Editing a nanobody against a Mesorhizobium DUF6894 protein

The target is a DUF6894 domain-containing protein from Mesorhizobium.

Target sequence: MLRFHFDLAYGGDVYHDAMGTALPDVKKAKDRAFEIVSKLVEKKCQDIACTVRDANGKRLMQITVDGDQTQIGTLPNRAR

Starting nanobody, numbered sequentially along the chain: QVQLQESGGGSVQPGGSLTLSCAASGYTFSKYSMGWFRQAPGKENEGVAAIDSIVDMPTYADSVKGRFTISRDNAKDTVYLRMNSLKPEDTAIYYCASGKGFWFDRGGYEYWGQGTQVTVSS

In silico complex, binder last:
Amino acid sequence: MLRFHFDLAYGGDVYHDAMGTALPDVKKAKDRAFEIVSKLVEKKCQDIACTVRDANGKRLMQITVDGDQTQIGTLPNRAR
Amino acid sequence: QVQLQESGGGSVQPGGSLTLSCAASGYTFSKYSMGWFRQAPGKENEGVAAIDSIVDMPTYADSVKGRFTISRDNAKDTVYLRMNSLKPEDTAIYYCASGKGFWFDRGGYEYWGQGTQVTVSS
């Protein structure tokens, strides 16, 4: 079991997942992220983002939905 | 005035089951996340389960996952915690809480019930 955190943003609000969830692997974490986002889309939430982090805080993936467009990507570039 | 009233606590043998209920009043229940927290004597308050107000997404502490089920009924302004396969380690006062968070970080919960005792005796 590995620990994953699912940070959410929608409608201009941000929700940090401090506790996280134990899941068998990254594939299960990806499935959970898609499930959360799909439910937010069904509720017509706007400007959705779900960021998956590992137990060390490393961002593994992010799902974004802007209108009806869904994007899946790796971590954004660092900025200084 | 917001009120949360827990019920359903009691004593049970290991392996037994209980269902806790929390009736809410004084606010728009469907707009708030609900959580269950517990505190055993001499231990810190810990999150047990939560269910958000938007998509009804349940979240569980590792120690109860697979054994406990949270659900909510917005028509009855009530949240439930079905507890199966109870262990002596589950003995605690269980608190219902309500707030505007998505997860069960305690800081996201501003309204709290008075608690209900669950005792799992060996």

However plausible they look, all structures and binding effects here are computed, not measured.

The first step, M57->S in the binder's CDR2, is predicted to impair binding. Methionine lies against R32 and I36 on a target helix, whereas the serine variant cannot be placed reliably. A short polar side chain probably leaves this surface uncovered. The starting design remains the template, the design on which each edit is made.

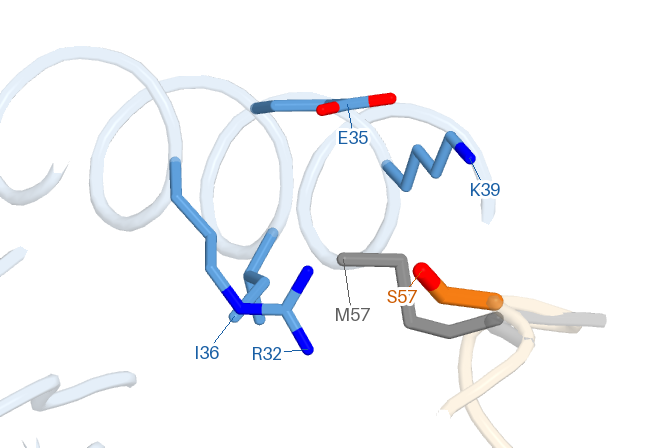
M57->S laid onto the earlier pose, with the old side chain gray, the new one orange, and target R32, E35, I36 and K39 blue. Each close-up shows one of several predicted models, with close polar atoms joined by dashes; a bond that most other predictions lack is treated as absent in the text.

The predicted effect of I54->G, also in CDR2, is negative. Isoleucine touches the target's Y10 and K43, and with glycine the binding geometry becomes uncertain. Removing the side chain likely sacrifices packing and loosens the loop, so I54 stays.

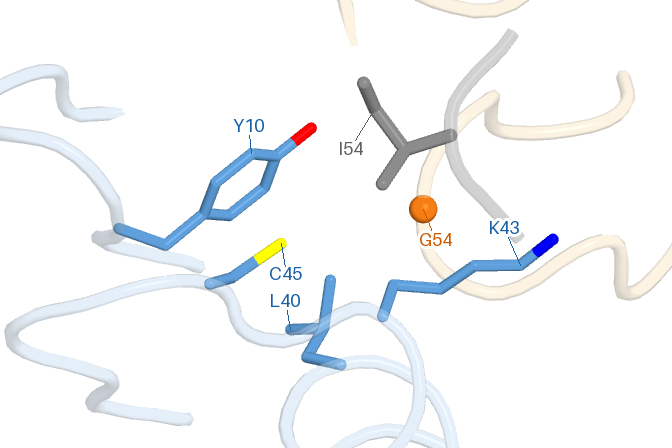
I54->G with target Y10, L40, K43 and C45.

In CDR3, W103->Y is predicted to destabilize the complex. Tryptophan contacts target F6, L8, Y15 and D17 and hydrogen-bonds to the F6 backbone. Tyrosine yields no dependable arrangement, perhaps because its single ring cannot span the same area, and is not kept.

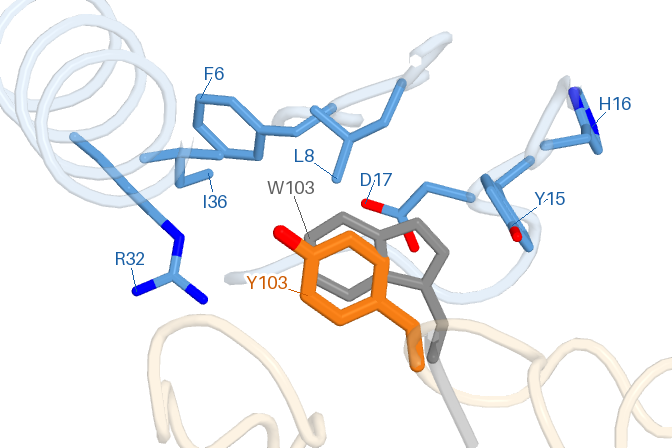
W103->Y with target F6, L8, Y15, D17 and nearby residues.

Back in CDR2, I54->T is predicted to improve binding. Threonine gives up isoleucine's contact with target K43, but still rests against Y10 and adds a hydrogen bond to it. The binder's F102 now reaches Y10 too. Threonine's branched shape and hydroxyl seem well matched to a tyrosine, which offers both a ring and a polar group. This variant becomes the template.

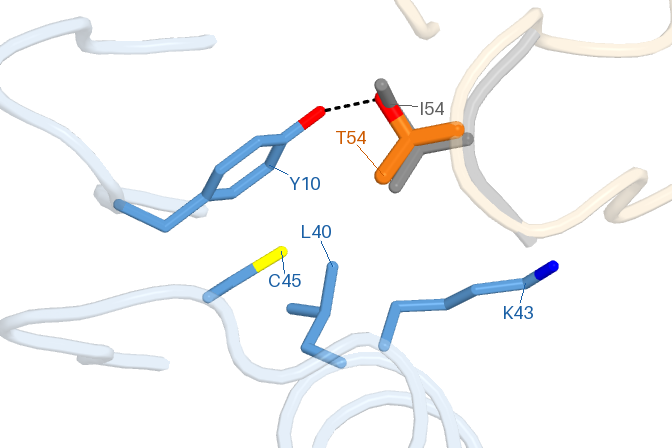
I54->T with target Y10, L40, K43 and C45.

Next door, V55->M has a strongly negative predicted effect. Valine sits against K39 and L40 of the target helix, while methionine leaves the complex without a credible model. Both are hydrophobic, so the longer chain may simply not fit. V55 is retained.

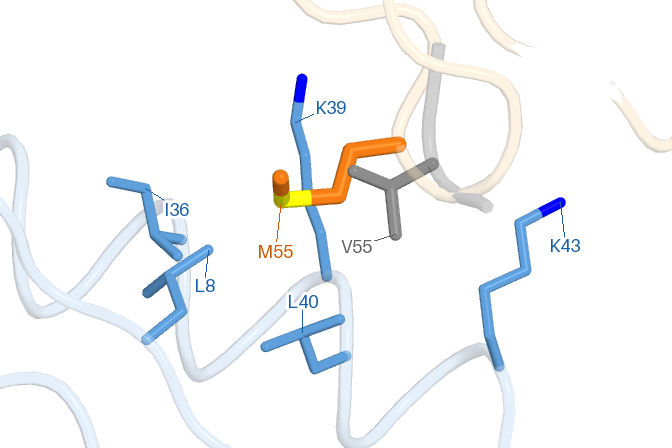
V55->M with target L8, I36, K39, L40 and K43.

The CDR3 edit F104->N is predicted to impair binding severely. Phenylalanine leans on M19 in a target loop, a favorable pairing of an aromatic ring with a sulfur-containing chain. Small, polar asparagine presumably cannot replace it, and no trustworthy placement emerges. The template keeps F104.

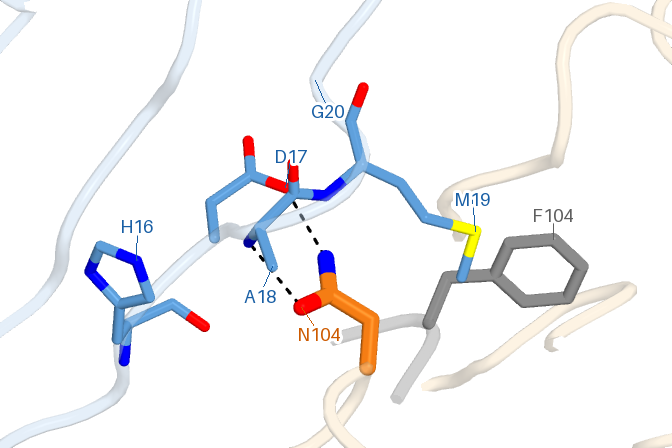
F104->N with target M19 and the neighboring H16, D17, A18 and G20.

Tried on the template carrying T54, W103->Y is predicted to destabilize the complex greatly. Tryptophan still covers target F6, L8, Y15 and D17 and bonds to the F6 backbone, and the tyrosine version again has no well-defined position. The CDR2 change evidently does not compensate, and W103 stays.

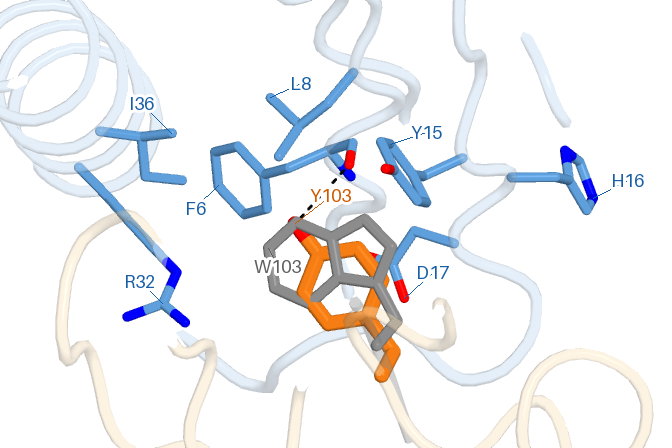
W103->Y in the T54 background, with target F6, L8, Y15, D17 and their surroundings.

For M57->L in CDR2, the predicted effect is sharply negative. In this template methionine contacts target I36 and K39; with leucine, the docking is unresolved. Hydrophobicity alone appears insufficient, possibly because branched leucine has the wrong shape or reach. The edit is dropped.

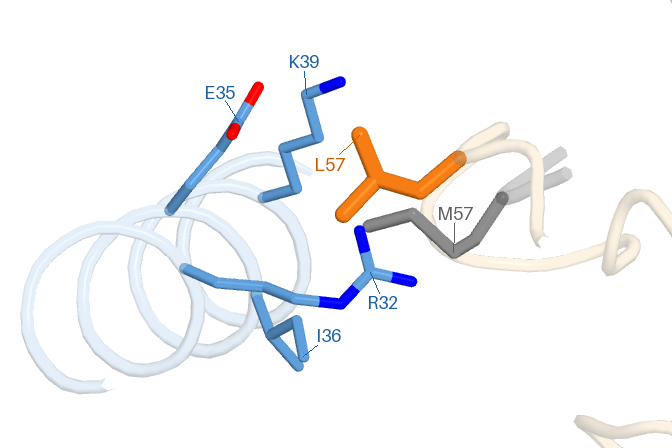
M57->L with target R32, E35, I36 and K39.

At the same position, M57->F is predicted to stabilize the complex substantially. Phenylalanine keeps the contacts with target I36 and K39 and adds R32 and E35. Charged residues have hydrocarbon stems, and a broad, flat ring probably covers these better than methionine, leucine or serine can. Elsewhere, the binder's framework D62 gains a hydrogen bond to the backbone of target A22, and W103 gains one to that of Y15. The template now carries both T54 and F57.

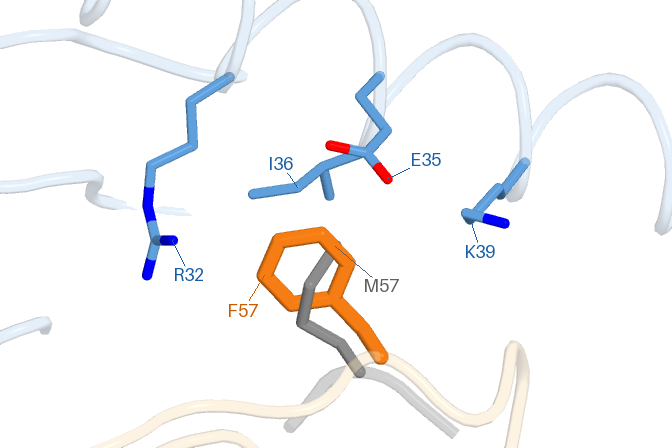
M57->F with target R32, E35, I36 and K39.

On this template, W103->Y is predicted to impair binding heavily. Tryptophan now lies against target F6, Y15 and D17, with its hydrogen bond going to the Y15 backbone. Tyrosine once more gives no convincing model. The same direction in every background suggests that the indole's size and ring NH both matter, and W103 is kept.

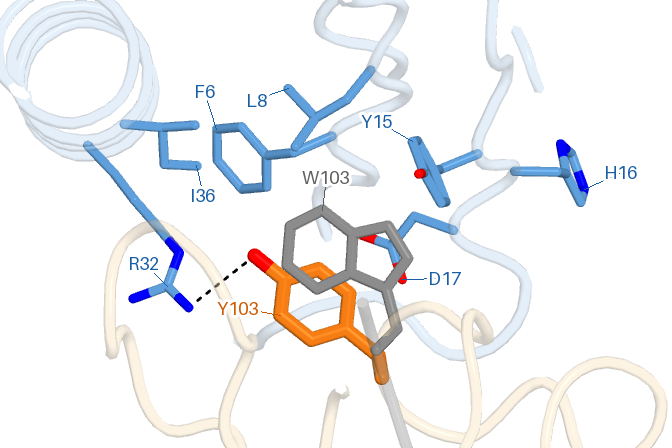
W103->Y in the T54 and F57 background, with target F6, L8, Y15, D17 and adjacent residues.

Its CDR3 neighbor is edited next, and F102->Y has a large negative predicted effect. Phenylalanine nestles against L8, Y10 and Y15 on the target's strands, but the tyrosine variant cannot be positioned with confidence. The only addition is a hydroxyl, which may be crowded or buried without a partner. F102 remains.

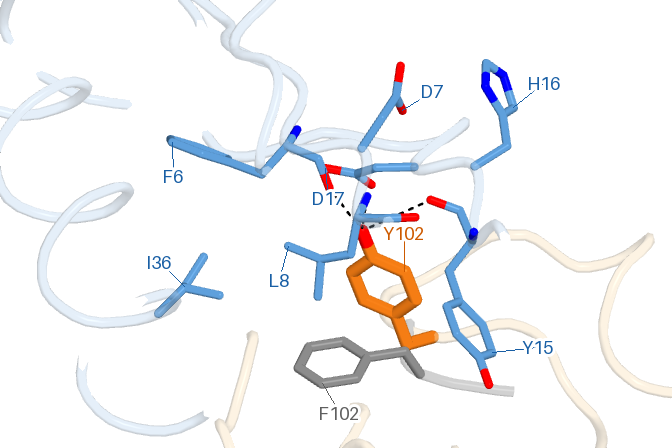
F102->Y with target L8, Y15 and surrounding residues including F6 and I36.

In CDR2, T54->K is predicted to destabilize the complex markedly. Lysine still touches target Y10 and trades threonine's hydrogen bond for one to the G11 backbone, plus a salt bridge and packing with D13. However, the binder shifts. Its D52 gains packing and a hydrogen bond with Y10, and its V55 meets target C45, but V55 loses K39 and L40, and F57 loses R32. The new polar contacts apparently do not repay the lost hold on the helix, so T54 stays.

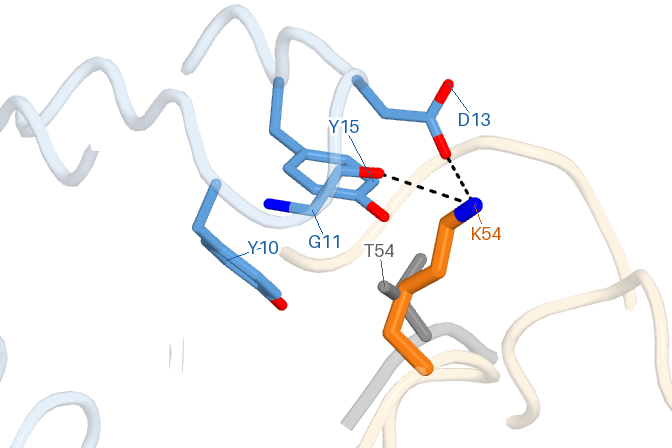
T54->K, with the old binder laid onto the new pose, beside target Y10, G11, D13 and Y15.

Reversing a CDR3 charge with K100->E is predicted to impair binding greatly. Lysine only grazes target Y15, yet the glutamate variant has no reliable placement. The contacts do not explain this, though a negative charge may be unwelcome near the target's acidic residues. The template is unchanged.

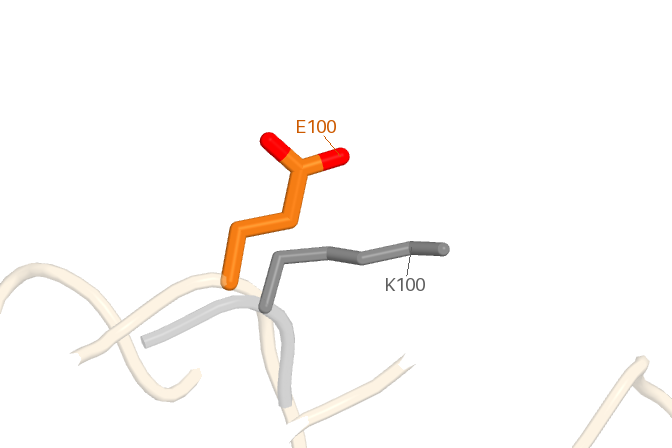
K100->E, with no target residue close enough to be drawn.

With K100->R, the predicted effect is essentially neutral. Arginine brushes target Y15 just as lysine does. Together with the glutamate result, this suggests that charge matters more here than exact shape. The template keeps K100.

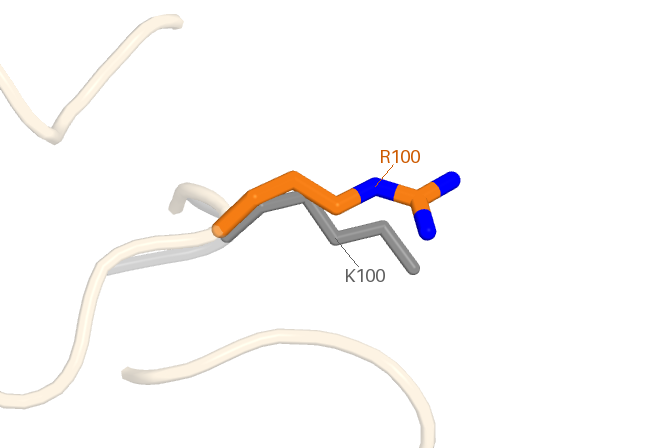
K100->R, with no target residue near enough to show.

One residue along CDR3, G101->M is predicted to destabilize the complex severely. Glycine makes only glancing contact with target Y15, and methionine leaves the binding mode unclear. There may be no room for a long side chain, and the edit is set aside.

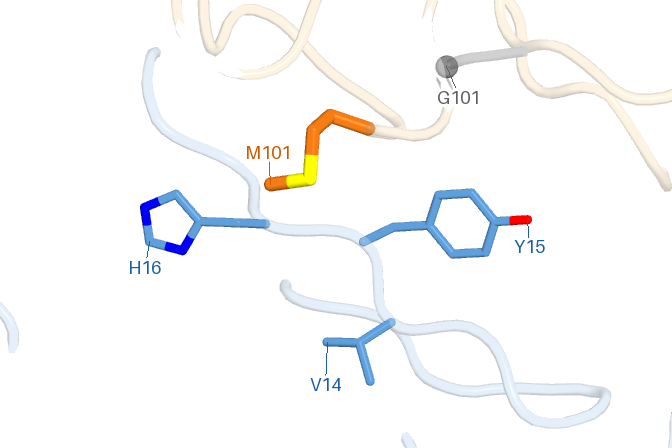
G101->M with target V14, Y15 and H16.

The predicted effect of G101->K is also strongly negative. Replacing the same faint contact with target Y15, lysine yields no dependable model. Since neutral and charged chains fare alike, the loop probably needs glycine's small size or backbone freedom. G101 stays.

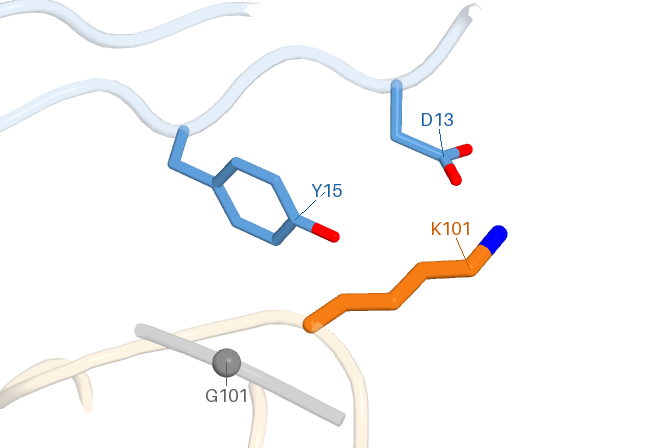
G101->K laid onto the earlier pose, with target D13 and Y15.

At the end of CDR2, T59->Y is predicted to impair binding considerably. Threonine only skims target R32, and with tyrosine the orientation of the binder is uncertain. So slight a contact explains little, although the ring may add crowding. T59 is kept.

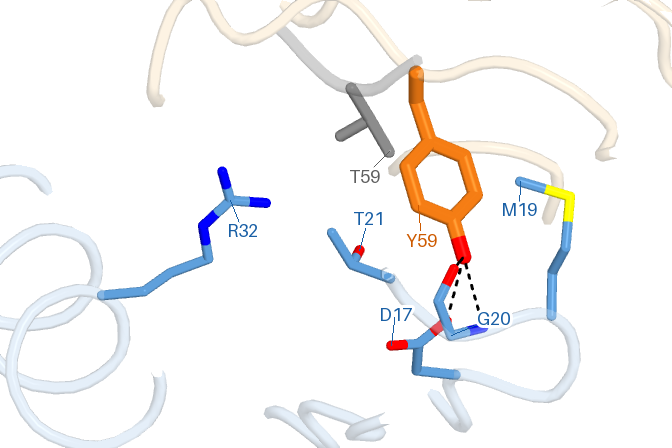
T59->Y with target D17, M19, G20, T21 and R32.

T59->V, too, has a large negative predicted effect. Valine nearly matches the shape of the threonine bordering target R32, yet gives no credible arrangement, so bulk cannot account for both results. Threonine's precisely placed hydroxyl may matter, but the contacts do not show how. The template stands.

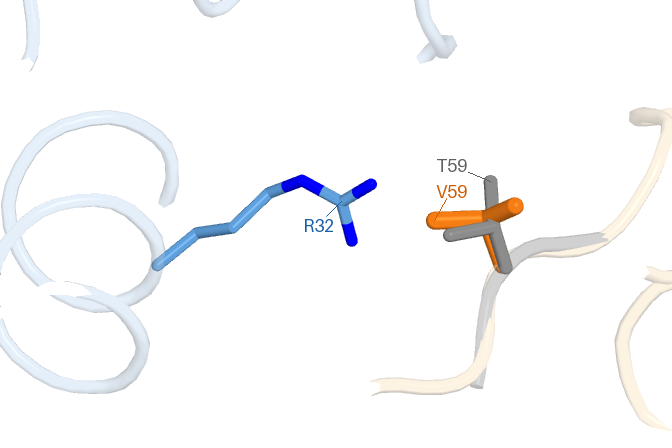
T59->V laid onto the earlier pose, with target R32.

The best design overall carries I54->T and M57->F. It is predicted to bind far better than the starting nanobody, and its interface is modelled with confidence.

Final sequence: QVQLQESGGGSVQPGGSLTLSCAASGYTFSKYSMGWFRQAPGKENEGVAAIDSTVDFPTYADSVKGRFTISRDNAKDTVYLRMNSLKPEDTAIYYCASGKGFWFDRGGYEYWGQGTQVTVSS

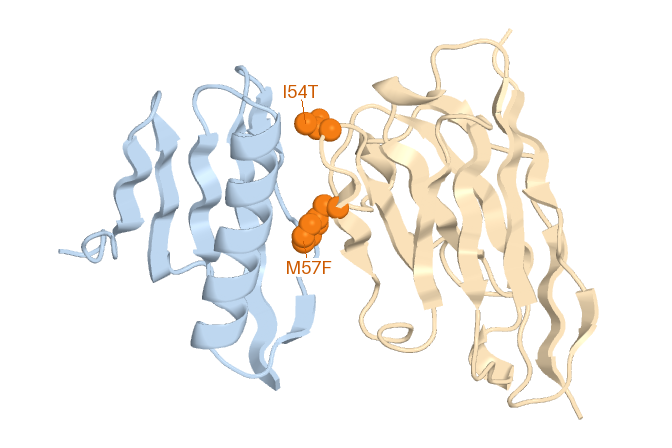
The whole final complex, with the target pale blue, the binder pale orange and the side chains that differ from the start as orange spheres.

Against the target's helix, the predictions favor a broad aromatic ring at binder position 57, spanning R32, E35, I36 and K39, and a compact valine at 55 against K39, L40 and K43. At 54 they favor threonine, which both touches and hydrogen-bonds to target Y10. In CDR3 they favor three aromatics: F102 against target L8, Y10 and Y15, W103 against F6, Y15 and D17, and F104 against M19. The framework also takes part, though it was never varied: binder D62 forms a salt bridge with target R3, K65 hydrogen-bonds to T21, and both bond to the A22 backbone.

The predictions further favor keeping glycine at 101, threonine at 59 and a positive charge at 100, although these hardly touch the target. They argue against serine or leucine at 57, glycine at 54, a longer chain at 55, tyrosine at 102 or 103, and a small polar residue at 104. They also disfavor gaining a salt bridge from position 54 at the cost of packing against the helix.